User: The target is a putative acetyltransferase from Bacillaceae: MAKLQLITPNVAYEQDYKAFYQDWQDSGRAIIPSVAKDLPADFAGYVQRLNDNAQGIGLEEGIVPNSTFWLVNEENNEVLGAVNIRHQLTPYLERVGGHIGFGLRPTARGKGYAKTMLALSLKEAKSLELEKVLITCDVDNVTSEKTILKNGGRRSTDEQTEEGIIVHRFWIDL

The starting minibinder is: MRRRRRRRLEFFKNEEEADRAEEQFPSAMNALLELIQAAGNPATDERLEAIWDEMVDLYVEIFYGDDDDVD

Backbone model:
Amino acid sequence: MAKLQLITPNVAYEQDYKAFYQDWQDSGRAIIPSVAKDLPADFAGYVQRLNDNAQGIGLEEGIVPNSTFWLVNEENNEVLGAVNIRHQLTPYLERVGGHIGFGLRPTARGKGYAKTMLALSLKEAKSLELEKVLITCDVDNVTSEKTILKNGGRRSTDEQTEEGIIVHRFWIDL
Amino acid sequence: MRRRRRRRLEFFKNEEEADRAEEQFPSAMNALLELIQAAGNPATDERLEAIWDEMVDLYVEIFYGDDDDVD
């Protein structure tokens, strides 16, 4: 079995991260979590910004402190996925965004890695002193819903985005 | 209109029963999860975890169809 861990963003992983980004680009799907959706030319600046945001530094208006992690295979440093954990909820996050966004590169799916990635993310959330986390998925995202349920998600009330997309919402006690 | 998961009538007598089950299943799963999380015995926890994994797989299969690429 692959030995997986979450790391904080690190410039030493630049080439591995670019391969992760390209995998998503090749699929034609937008990267999840959204903090990863655009890869700036200045990789070191990108890494610094992600790590600053975890310290509450450099936040845009309305953005709460948030921690980004990369799921890596310890044996070969391959970047398999990314996680973003918001340290608190805004009204928007409480309705539809949740605490945790997570995604695997398309070619790493179907191997049980999503369940492991979310489990590791819950440990990081506990270290951030969260007592419970809200995690959401769009109604048609069966893959994410299964992952959340397998990690002990308790189904809560549905909400809708402003575009009318139904969002399933789950709580997990830490 | 999306077909009501092509497998749901495989599991239920009719559309009315399938609709009722779809509405009630999340609450039933929450109740089961609460009981599982109340357990404190390692051996019982492992067995309950396996039951929970099976329940999640069954729920997805019944209401969303097969998904062998998720896990």

Where do they meet?

Expert: Binder helices 2 and 3 cover target L149, its helical neighbors V142, E145, K146 and K150, and a loop carrying R154 and R155. All structures and binding effects here are computed, not measured. In contacts, I name the binder's residue first.

User: In helix 2, P26 touches R155 and E34 has no stable partner; in helix 3, Y64 lies against V142 and E145. How does binding shift with P26F+E34D+Y64F?

Expert: It shows no real predicted shift, so the start remains the working design. The binder moves somewhat: F26 reaches L149, R155 and F170, D34 pairs with R154, and F64 keeps only V142. Gains and losses may cancel.

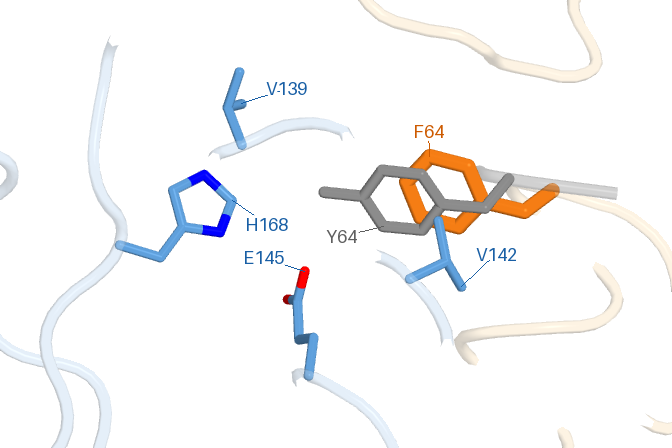
Y64F near target V142 and E145, with the old side chain gray, the new one orange and target residues blue. Each close-up shows one of several predicted models, with close polar atoms joined by dashes; some don't hold up in repeat predictions, and the text doesn't count them.

User: W52 in helix 3 hydrogen-bonds to the L149 backbone, while E34 and the tail's D69 lack partners. Is E34D+W52Y+D69L a weaker or stronger candidate?

Expert: Stronger, by prediction, and it becomes the working design. Y52 keeps the bond and also nestles against L149, D34 forms a salt bridge with R154, and L69 only grazes K146. The first two plausibly help, though neither is isolated.

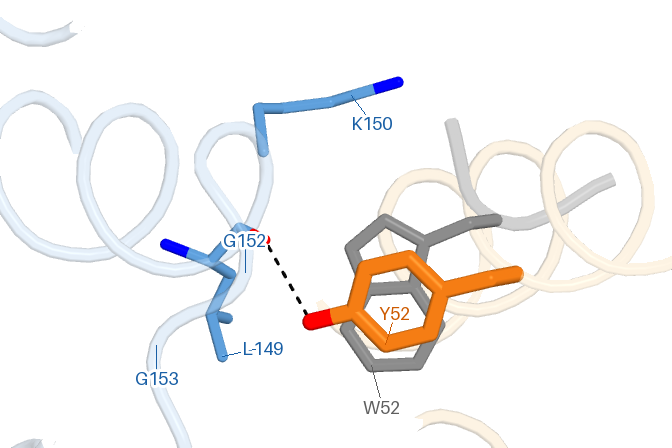
W52Y beside target L149, K150 and G152.

User: In helix 3, D57 bridges K146 and K150, and V60 touches K146. Suppose D57S+V60M were present. Would the binder be poorer?

Expert: Yes, far poorer in the model. It docks differently, with S57 unpartnered and M60 against V139 and I166. Losing the acid between two lysines may remove an anchor.

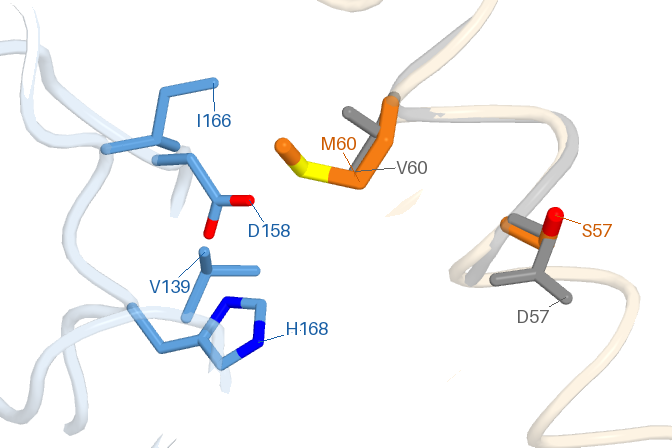
V60M and D57S near target V139 and I166, with the old binder laid onto the new pose.

User: R4 in helix 1 is free, L33 in helix 2 touches G152 and R154, and Y52 holds L149. Is binding preserved with R4L+L33I+Y52L?

Expert: No, predicted binding is reduced. L4 stays free, and I33 keeps both neighbors but loses a backbone bond to R154. L52 only skims L149 and G152 and lacks tyrosine's hydrogen-bonding hydroxyl, a likely cost.

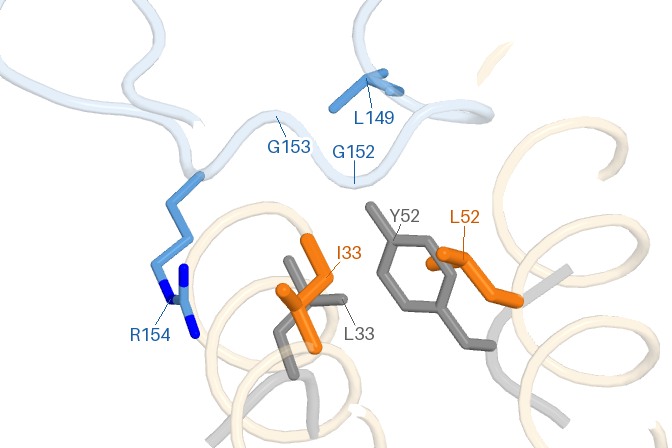
L33I and Y52L beside target L149, G152 and R154.

User: D57 pairs with both lysines, and Y59 in helix 3 rests on L149. Does D57E+Y59F tend to improve or spoil binding?

Expert: It tends to spoil it, the model suggests. Both residues keep those contacts, but D53 and V56 lose theirs with K150. The longer acid may disturb that fit, or the missing hydroxyl may matter.

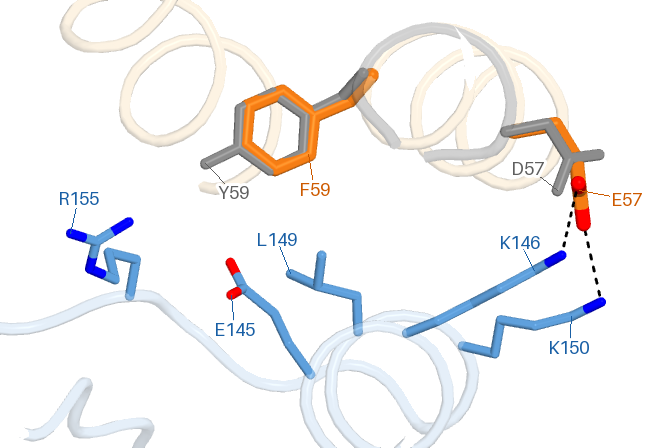
D57E and Y59F near target K146, L149 and K150.

User: Along helix 2, M29 brushes L149, N30 touches R154 and bonds to the R155 backbone, and L33 meets G152 and R154. How does M29V+N30Q+L33Y shift binding?

Expert: Sharply downward, as predicted. No reliable docking emerges, so the new contacts are unknown. Tyrosine might crowd the target loop, but any of these mutations could be responsible.

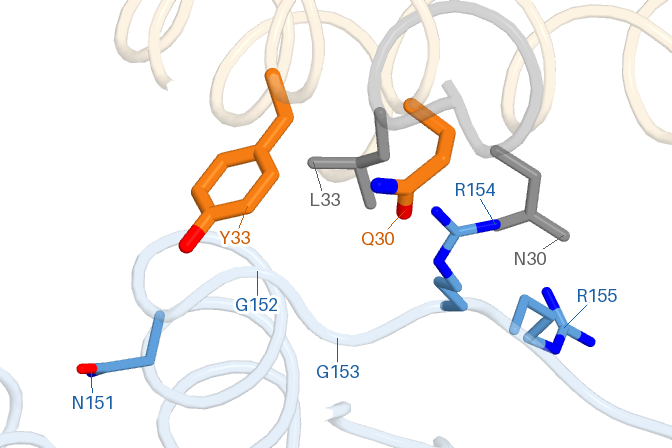
L33Y and N30Q near target G152, R154 and R155.

User: R2, near the N-terminus, has no partner, and P26 touches R155. Is R2T+P26F weaker or stronger?

Expert: Stronger, the predictions say, making this the working design. T2 is free, F26 spans L149 and R155, and E22 gains a salt bridge to R155. The ring probably covers more nonpolar surface than proline, although it brought no net gain alongside E34D+Y64F.

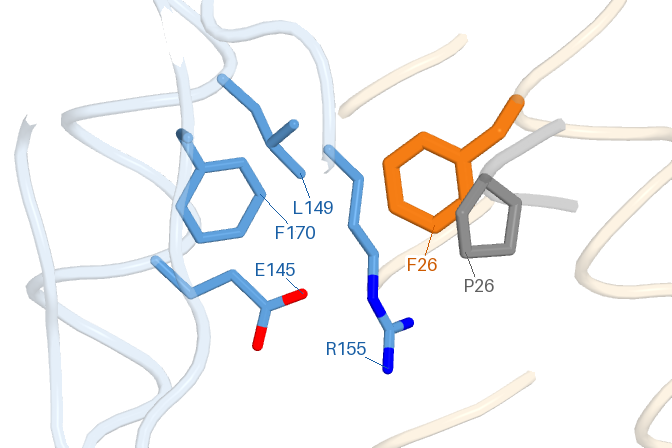
P26F among target L149, R155 and F170.

User: In helix 3, V56 sits against L149 and K150, while Y64 touches V142 and bonds to E145. Would V56L+Y64R make a poorer binder?

Expert: Yes, a much poorer one is predicted. The binder settles differently, with L56 against V142, E145 and K146, and R64 only just reaching D140 and V142. Leucine may not fit valine's spot, and arginine gives up the ring's packing.

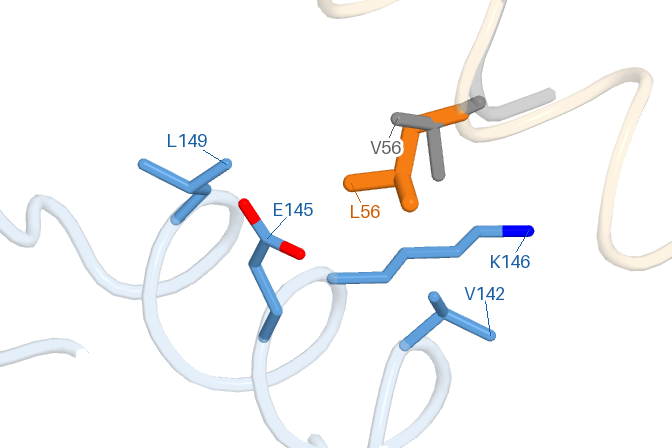
V56L near target V142, E145 and K146, with the old binder laid onto the new pose.

User: R4 now touches V142 and bonds to the D140 backbone; V60 touches K146. Is binding preserved with R4Y+V60I?

Expert: Preserved and improved, computationally, so both mutations join the working design. Y4 lies against V139 and H168, the backbones of R3 and Y4 bond to D140, and I60 reaches V142, E145 and K146. Both seem to extend the packed surface.

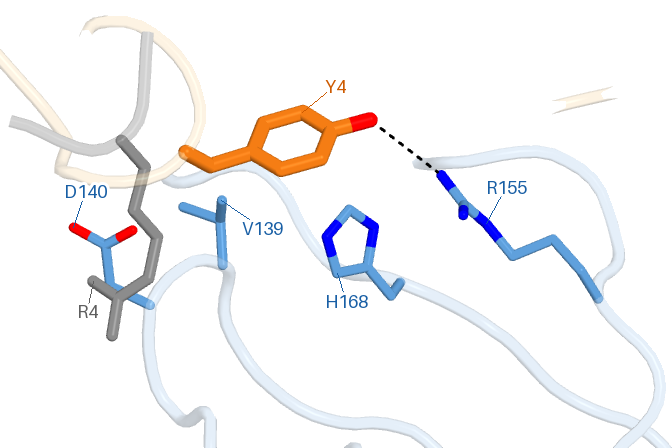
R4Y near target V139, D140 and H168, with the old binder laid onto the new pose.

User: R3 in helix 1 makes that backbone bond, and Y59 touches L149 and now bonds to R155. Does R3M+Y59F improve or spoil binding?

Expert: It is expected to spoil it. M3 is unpartnered, the N-terminus loses several contacts, and F59 keeps only L149. Both Y59F candidates do worse, hinting that the hydroxyl matters, though neither isolates it.

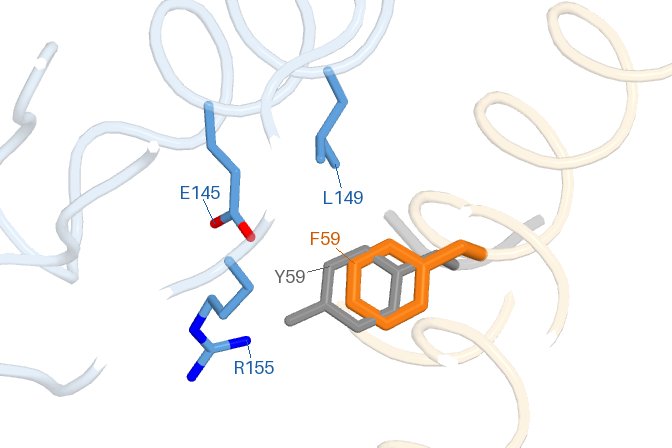
Y59F near target L149 and R155.

User: T2 touches V139, N30 grazes R154, and D53 in helix 3 bridges K115 and touches K150. How does T2H+N30Q+D53Q shift binding?

Expert: Downward, in the model. Q30 bonds to the R155 backbone and Q53 to both lysines, but H2 leaves V139 and the D140 bonds go. New hydrogen bonds apparently cannot repay the lost salt bridge and N-terminal grip.

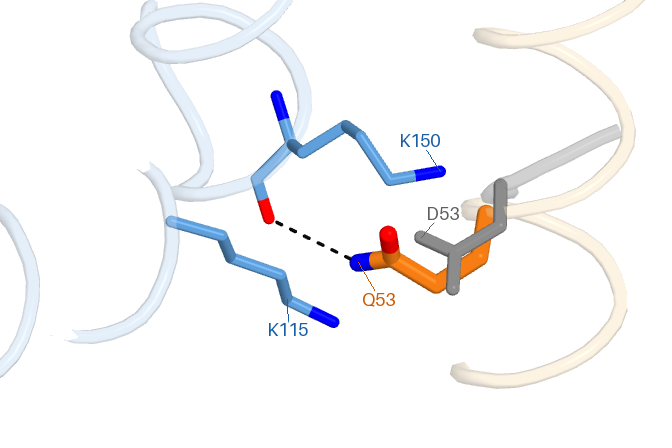
D53Q beside target K115 and K150.

User: With T2 on V139 and V56 on L149 and K150, is T2S+V56I weaker or stronger?

Expert: Apparently neither, by prediction, so the working design stays. Both residues keep their partners, although salt bridges to K115 and K150 drop out. Isoleucine branches like valine, which may make it tolerable.

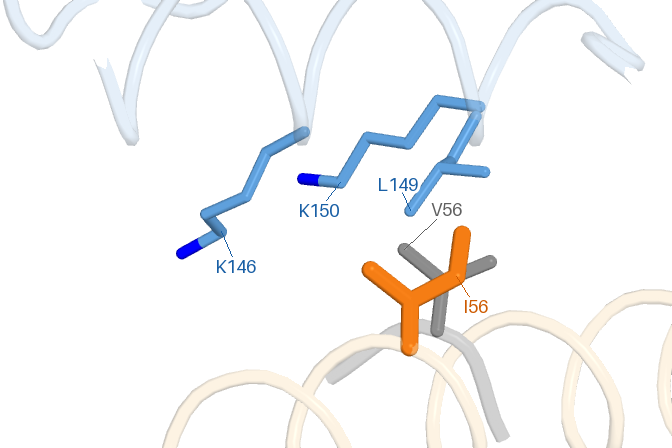
V56I beside target L149 and K150.

User: F26 now covers L149, R155 and F170, and D57 bridges K146 and K150. Would F26M+D57G make a poorer binder?

Expert: Yes, far poorer, as computed. M26 misses F170, G57 has no partner, and N-terminal contacts fall away. Again a steep drop accompanies loss of this acid, and glycine may also loosen the helix.

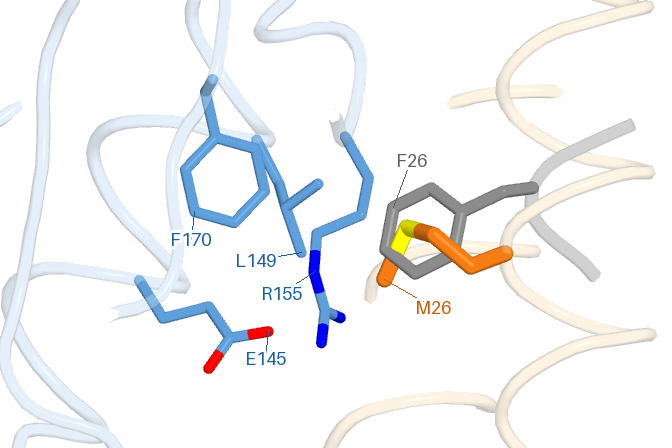
F26M near target L149, R155 and F170.

User: R3's backbone bonds to D140, and D34 pairs with R154. Is binding preserved with R3K+D34W?

Expert: No, predicted binding is greatly reduced. Neither new residue finds a lasting partner, and T2 and Y4 leave V139. Tryptophan cannot replace the charge pairing, probably part of the cost.

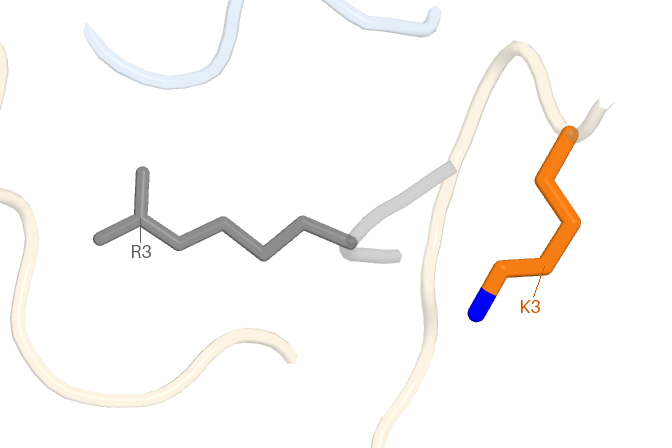
R3K, with the old binder laid onto the new pose and no target residue close enough to draw.

User: R3 has its D140 bond, and N30 brushes R154. Does R3K+N30F improve or spoil binding?

Expert: It tends to spoil predicted binding. F30 rests on R154, but K3 and Y4 lack the D140 bonds. Every R3 replacement loses them; since they use the binder's backbone, the contacts don't explain why arginine would matter.

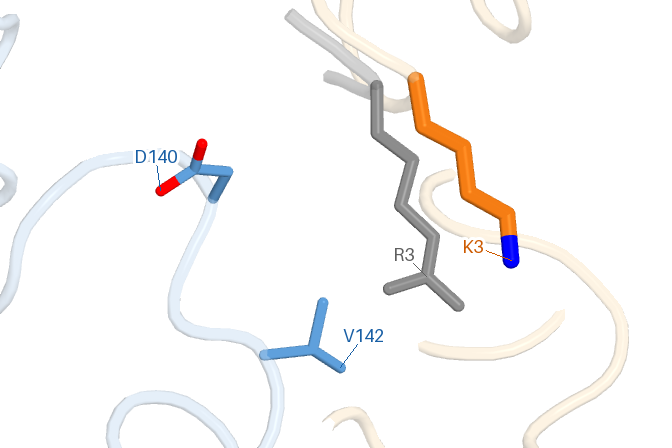
R3K near target D140 and V142.

User: Which design is best overall?

Expert: The one carrying R2T+R4Y+P26F+E34D+W52Y+V60I+D69L, predicted to bind far better than the start: MTRYRRRRLEFFKNEEEADRAEEQFFSAMNALLDLIQAAGNPATDERLEAIYDEMVDLYIEIFYGDDDLVD

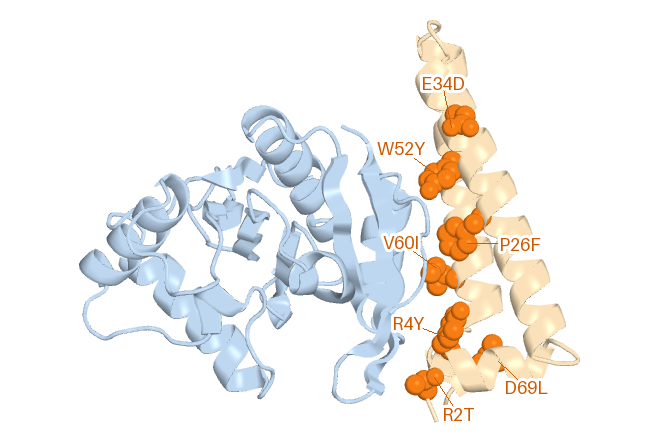
The final complex, target pale blue and binder pale orange, with side chains that differ from the start as orange spheres.

User: What does this target want from a binder?

Expert: The predictions favor nonpolar cover for target L149 from binder F26, M29, Y52, V56 and Y59, with valine or isoleucine at 56 and hydroxyls kept at 52 and 59. Around this, they favor acids facing the target's basic residues: D57 for K146 and K150, D53 for K115, D34 for R154 and E22 for R155. Binder L33 fits against G152, I60 and Y64 cover V142 and E145, and a small residue at 2, R3 and Y4 hold the V139–D140 loop.

They disfavor removing the acids at 34, 53 or 57, lengthening D57, replacing R3, or trading the rings at 26, 52 and 64 for nonaromatic side chains. Because the mutations come in groups, each single-position preference remains an inference.